# Editing a minibinder against a gp18 domain protein

A strand-borne phenylalanine marked this site, flanked by other aromatic side chains and by loops carrying acids and threonines. The target was a cyanophage baseplate Pam3 plug gp18 domain-containing protein from Peptoniphilus. All structures and binding effects here came from computer prediction, with nothing measured at the bench.

Target sequence: MKFINIDKNQIPYEFEIVLDNSTFQFELNYNSVGDFFTVSLKKDHVKIIDNYKVVYNVELFENLKHLGVPKVVIKPFDTTGTANKADYENMNEDVFLYVLDT

Starting binder: NRRRRRRTRRRRRRIQKLFRRVLRFARRNLPEDIEEVLEIQRRFAEASLRIYLLLQQGDDYDLDEFEEAMEEVDEAHRDILRLYRRLLRRRRRQ

Predicted starting complex, target first:
Amino acid sequence: MKFINIDKNQIPYEFEIVLDNSTFQFELNYNSVGDFFTVSLKKDHVKIIDNYKVVYNVELFENLKHLGVPKVVIKPFDTTGTANKADYENMNEDVFLYVLDT
Amino acid sequence: NRRRRRRTRRRRRRIQKLFRRVLRFARRNLPEDIEEVLEIQRRFAEASLRIYLLLQQGDDYDLDEFEEAMEEVDEAHRDILRLYRRLLRRRRRQ
């Protein structure tokens, strides 16, 4: 898996994903006031992170690595360098939530 | 090599715009076909990431891996064009 697919039309939704040889649950949400996505992280169906903001070129959970998060780099960016923010218009079109340590 | 990087990036940007166009067309007109568009887009995005990571190695990146990733980009490009033509024909029949 090279990036986490975001289905903008189905938000909010939850899905299971295997990262770092462990199963996690991700819940995707969208804040229309600020025009940004959030991710809530669950392990064994227990929420450990609530509505972490998805910020362009910033690693998810970077400041929360002590909480049992997956040991992978998950980062939203545009590999062509065209976009400079992660918003509703460009998510899963120009900006992808890439999984890098693989 | 700077020239190759710019040419490759411009090509990927152009193809990315095409995927955006086809996805929006399908979403508006043929929502049952969205998953097929997303499948091809996934292949493009993954190949584009491989190119990005290779080019971050500076000038010493593996040229065979680069050419392989570019072939994957070109394949995804051909596939989305073929799909788009098919979707346009289907829309006309409706």

The 94-residue binder's first helix lined the target's loops, while its second covered target Phe96, Phe3 and Tyr98. Each design made three edits to the reference, the best binder so far, and these carried forward only if it became the new reference.

## Design 1: glutamine 16 to arginine, leucine 38 to arginine, alanine 45 to valine

With these edits, predicted binding appeared greatly diminished. Binder Gln16 had hydrogen-bonded to target Asp94, and Ala45 had rested against target Phe3 and Phe96. No reliable complex emerged, so the cause remained unclear.

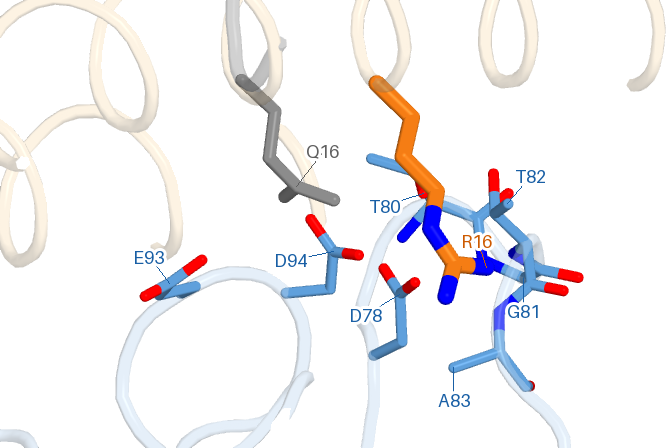
Glutamine 16 (gray) to arginine (orange), overlaid on the reference pose near target Asp78 and Asp94 (blue). Each close-up shows one of several predicted models, with close polar atoms joined by dashes; the text counts only contacts that most of the models share.

## Design 2: asparagine 1 to aspartate, arginine 27 to tyrosine, leucine 38 to arginine

These edits were predicted to make the binder far less potent. Its position 27 lost a salt bridge to target Glu93, while Arg38 gained one to target Asp7. The binder shifted and its Arg13 left target Thr80 and Thr82, perhaps outweighing the new bridge.

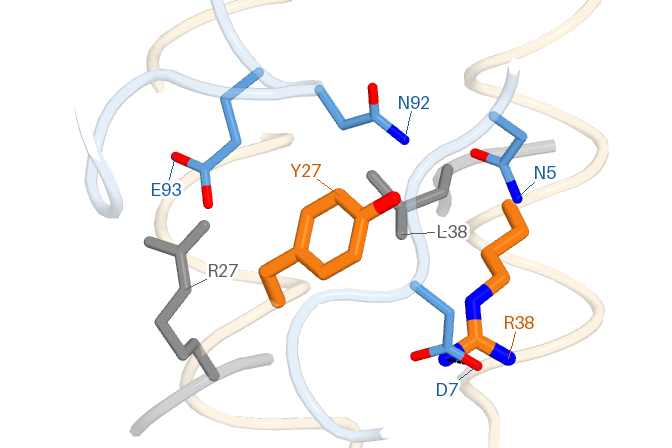
Arginine 27 to tyrosine and leucine 38 to arginine near target Asp7 and Glu93, with the reference overlaid on the new pose.

## Design 3: isoleucine 34 to valine, isoleucine 51 to valine, arginine 90 to glutamate

This variant's modelled grip was about as tight as before. None of these positions consistently touched the target, before or after, and the reference stayed.

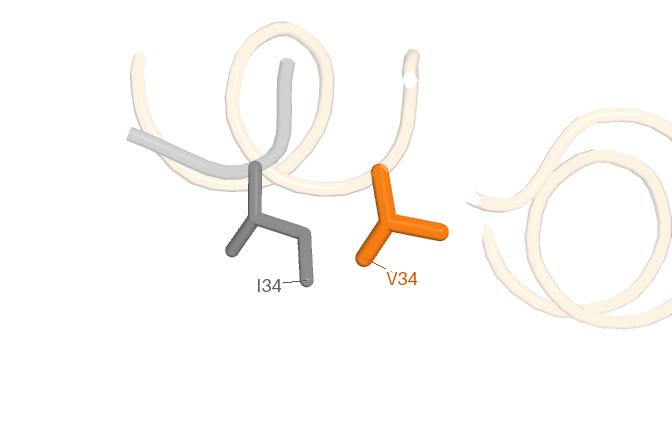
Isoleucine 34 to valine, with no target residue nearby.

## Design 4: lysine 17 to asparagine, glutamine 41 to arginine, leucine 49 to alanine

Predicted engagement was comparable to the reference, which was kept. Binder Arg41 added bonds to target Glu93 and the Asn92 backbone, while the shorter Ala49 traded target Thr79 and Leu100 for Met1. Gains and losses may have cancelled.

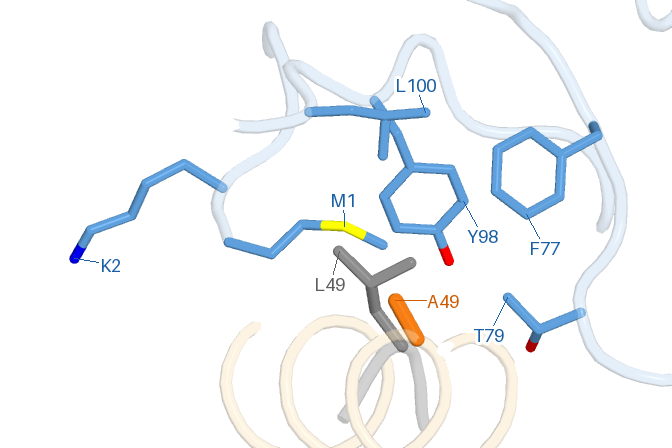
Leucine 49 to alanine near target Met1, Tyr98 and Leu100.

## Design 5: leucine 38 to arginine, glutamine 41 to arginine, leucine 49 to alanine

With this combination, computed binding appeared diminished. The binder moved, neither new arginine found a lasting partner, and its Arg12 and Arg13 lost hydrogen bonds to the target backbone. Comparison with Design 4 cast suspicion on Arg38, although position 17 also differed.

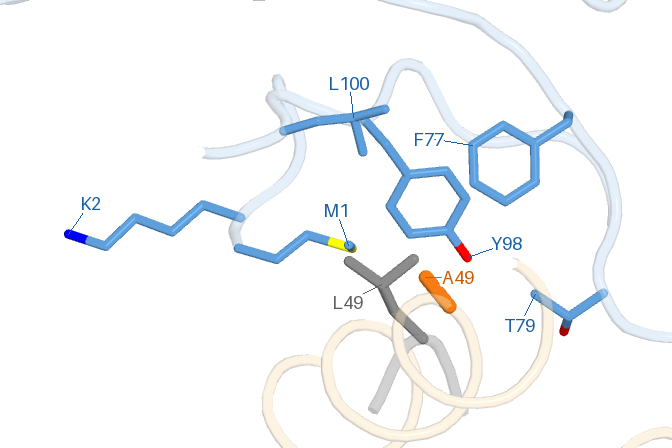
Leucine 49 to alanine near target Met1, Phe77 and Tyr98.

## Design 6: arginine 27 to histidine, glutamine 41 to methionine, arginine 42 to valine

These edits were expected to leave a much weaker binder. They replaced side chains that had met target Glu93, Phe96 and Phe3, respectively. Losing two positive charges may have hurt at this acidic site, but no dependable pose was available to check.

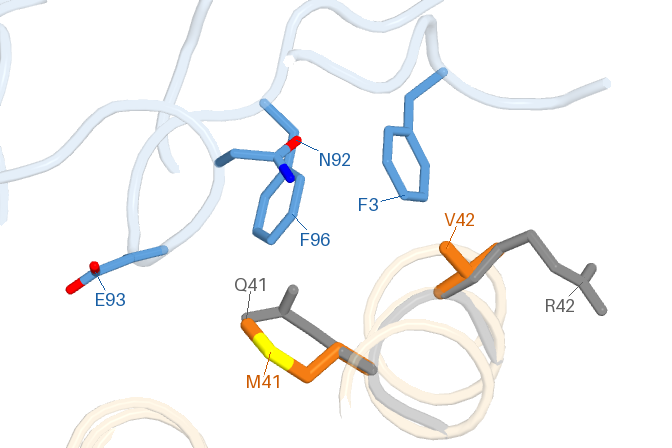
Glutamine 41 to methionine and arginine 42 to valine, overlaid on the reference pose near target Phe3 and Phe96.

## Design 7: glutamine 16 to arginine, arginine 27 to tyrosine, alanine 45 to valine

The predicted grip was far tighter, and this design became the reference. Binder Arg16, longer than glutamine and positively charged, bridged target Asp78 and Asp94 and hydrogen-bonded to Thr80. Binder Val45 extended its hydrophobic packing to target Tyr98. Binder Tyr27 lay against target Asn9, giving up the Glu93 bridge but removing a like charge near Lys8.

Design 1 had shared Arg16 and Val45, so their value evidently depended on binder position 27, 38 or both.

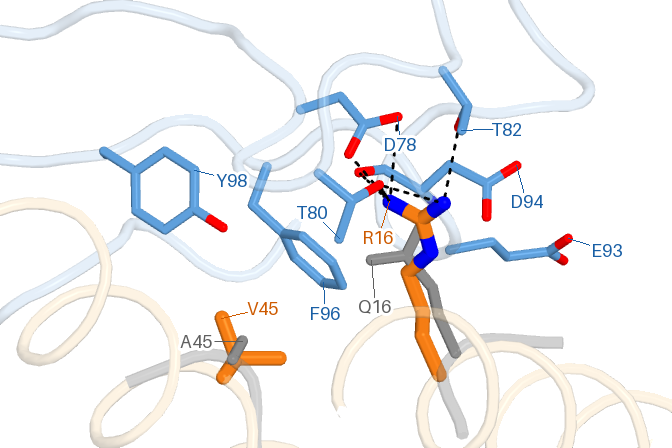
Glutamine 16 to arginine and alanine 45 to valine near target Asp78, Asp94, Phe96 and Tyr98.

## Design 8: threonine 8 to serine, tyrosine 27 to arginine, valine 45 to alanine

Computed engagement fell far below the new reference. Binder Ala45 reached only Phe96 of the three target rings, and binder Arg27 again sat near target Lys8. Keeping Arg16 was not enough to preserve the gain.

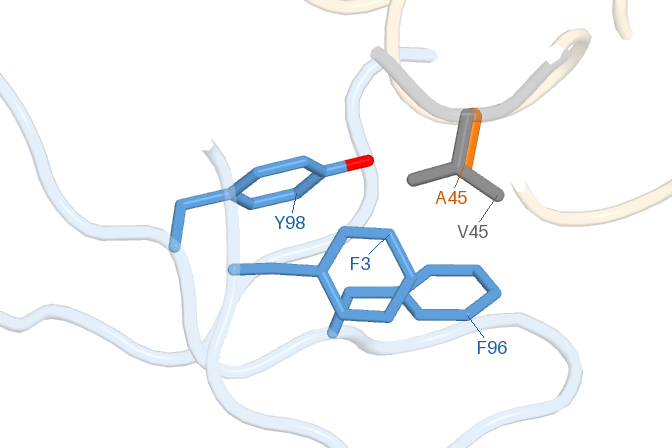
Valine 45 to alanine near target Phe3, Phe96 and Tyr98.

## Design 9: arginine 24 to glutamine, leucine 38 to histidine, leucine 53 to methionine

With these edits, modelled binding appeared sharply diminished. Binder Arg24 had paired with target Glu93, whereas both leucines had only grazed the target. Without a trustworthy pose, the lost charge was just one possible explanation.

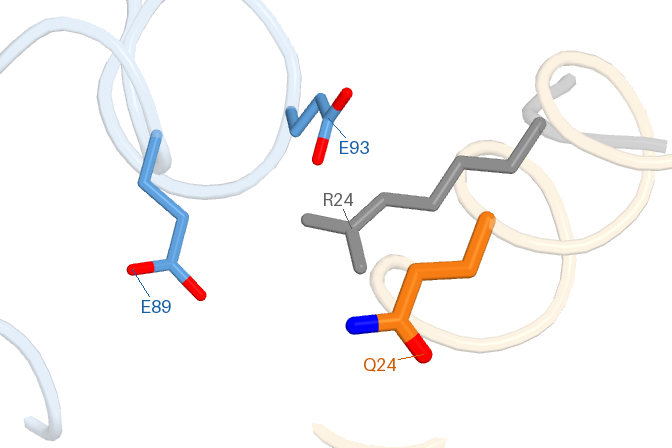
Arginine 24 to glutamine, overlaid on the reference pose near target Glu89 and Glu93.

## Design 10: arginine 13 to glutamine, leucine 23 to histidine, valine 45 to isoleucine

These edits were predicted to render the binder less potent. Its Ile45 touched the same three rings as valine, but its Gln41 left target Phe96, possibly through crowding. Binder Gln13 also lacked arginine's bond to the target Thr80 backbone.

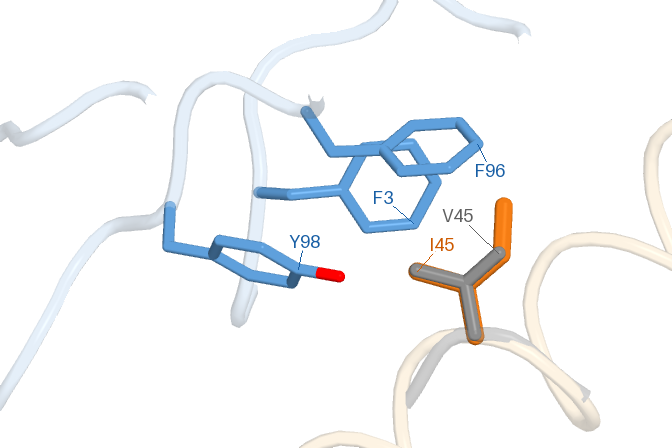
Valine 45 to isoleucine near target Phe3, Phe96 and Tyr98.

## Design 11: arginine 20 to lysine, glutamine 41 to phenylalanine, glutamate 46 to aspartate

The computed grip was far looser. Binder Lys20 and Phe41 kept their predecessors' partners, while the shorter Asp46 lost target Phe3. That modest difference did not readily explain so large a drop.

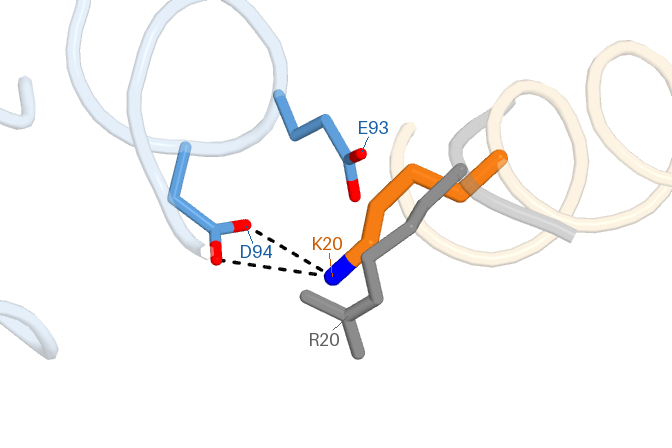
Arginine 20 to lysine near target Glu93 and Asp94.

## Design 12: arginine 9 to leucine, arginine 24 to glutamate, valine 45 to alanine

Predicted engagement was greatly reduced. Binder Glu24 put a negative charge beside target Glu93, probably turning attraction into repulsion, and binder Ala45 no longer reached target Tyr98. Either could have contributed.

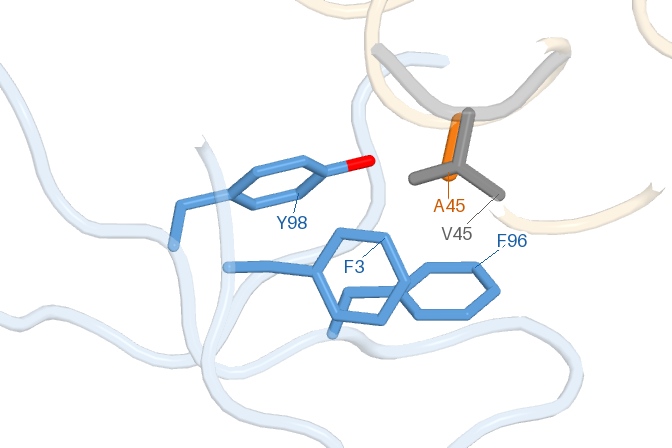
Valine 45 to alanine beside target Phe3, Phe96 and Tyr98.

## Design 13: arginine 13 to asparagine, arginine 16 to alanine, leucine 49 to alanine

With these shorter side chains, modelled binding appeared diminished. Binder Ala16 lost the whole network around target Asp78 and Asp94, a plausible cause, although Asn13 and Ala49 also gave up a backbone bond to target Thr80 and contact with target Leu100, respectively.

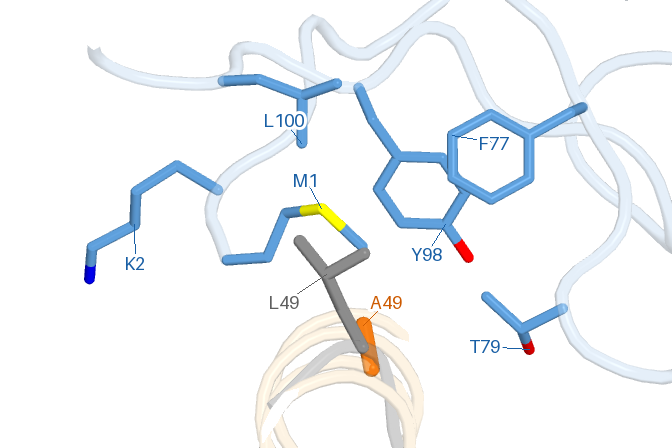
Leucine 49 to alanine beside target Met1, Tyr98 and Leu100.

## Design 14: arginine 13 to histidine, leucine 23 to valine, tyrosine 52 to serine

These edits were expected to make the binder much less potent. Its His13 still met target Thr80 and Thr82, but its Ser52 lost target Phe77, suggesting that tyrosine's ring had supplied useful packing.

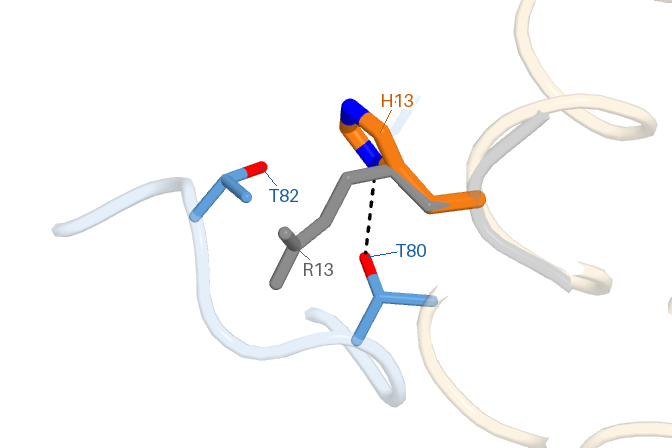
Arginine 13 to histidine near target Thr80 and Thr82.

## Design 15: arginine 2 to glutamate, threonine 8 to serine, leucine 18 to valine

The predicted grip was tighter, and this design became the reference. No edited residue held a lasting target contact, yet binder Tyr27 and Gln41 gained hydrogen bonds to target Asp7 and the Asn92 backbone, respectively. The effect was presumably indirect, and the contacts did not reveal which edit mattered.

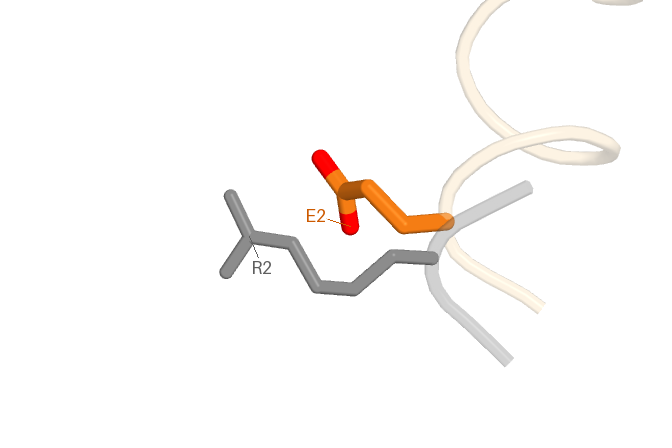
Arginine 2 to glutamate, with no target residue nearby.

## Design 16: arginine 12 to tyrosine, arginine 16 to lysine, arginine 42 to alanine

Computed engagement dropped far below the reference. Binder Lys16 kept both salt bridges but lost the hydrogen bond to target Thr80, perhaps because one amine cannot span as many partners as arginine's broad tip. Binder Tyr27 also lost target Asp7, and the other two edits may have contributed.

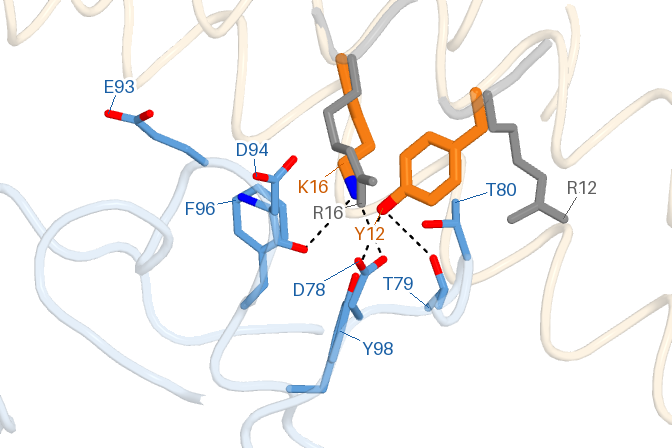
Arginine 16 to lysine and arginine 12 to tyrosine near target Asp78, Thr80 and Asp94.

## Design 17: arginine 10 to glutamate, leucine 23 to phenylalanine, glutamate 35 to proline

With these edits, predicted binding appeared greatly diminished. Of the original residues, only binder Leu23 had brushed the target, at Asn92. Proline may have disrupted the second helix, or phenylalanine crowded the interface, but the binder could not be placed reliably.

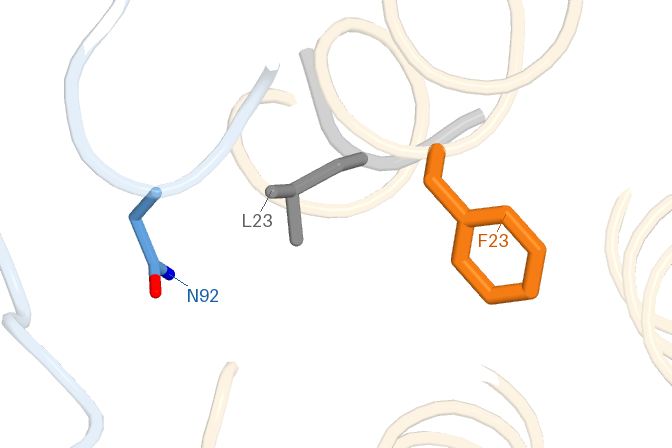
Leucine 23 to phenylalanine, overlaid on the reference pose near target Asn92.

## What this target wanted

Design 15 was best overall, with far better predicted binding than the start. It combined Arg16, Tyr27 and Val45 with Glu2, Ser8 and Val18.

Final binder: NERRRRRSRRRRRRIRKVFRRVLRFAYRNLPEDIEEVLEIQRRFVEASLRIYLLLQQGDDYDLDEFEEAMEEVDEAHRDILRLYRRLLRRRRRQ

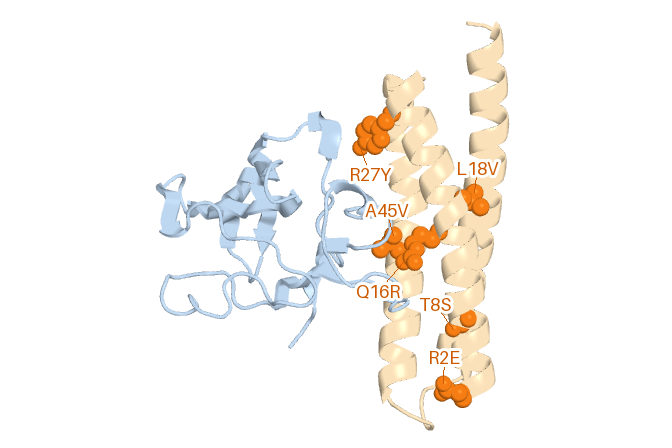
The final complex, with the target pale blue, the binder pale orange and side chains differing from the start as orange spheres.

On the binder's first helix, the predictions favored arginines facing the polar loops: position 16 between target Asp78 and Asp94, 13 at Thr80 and Thr82, and 20 and 24 at Asp94 and Glu93. An uncharged tyrosine at binder position 27 suited target Asp7 and Asn9.

On the second helix, they favored hydrophobic packing: valine at 45 against target Phe3, Phe96 and Tyr98, leucine at 49 against Tyr98 and Leu100, and tyrosine at 52 against Phe77. Binder Gln41, Arg42 and Glu46 added further packing.

They disfavored binders with arginine or histidine at 38, no positive charge at 24, shorter side chains at 13, 16, 45 or 52, or proline within the second helix. Because edits always came in threes, each preference remained an inference.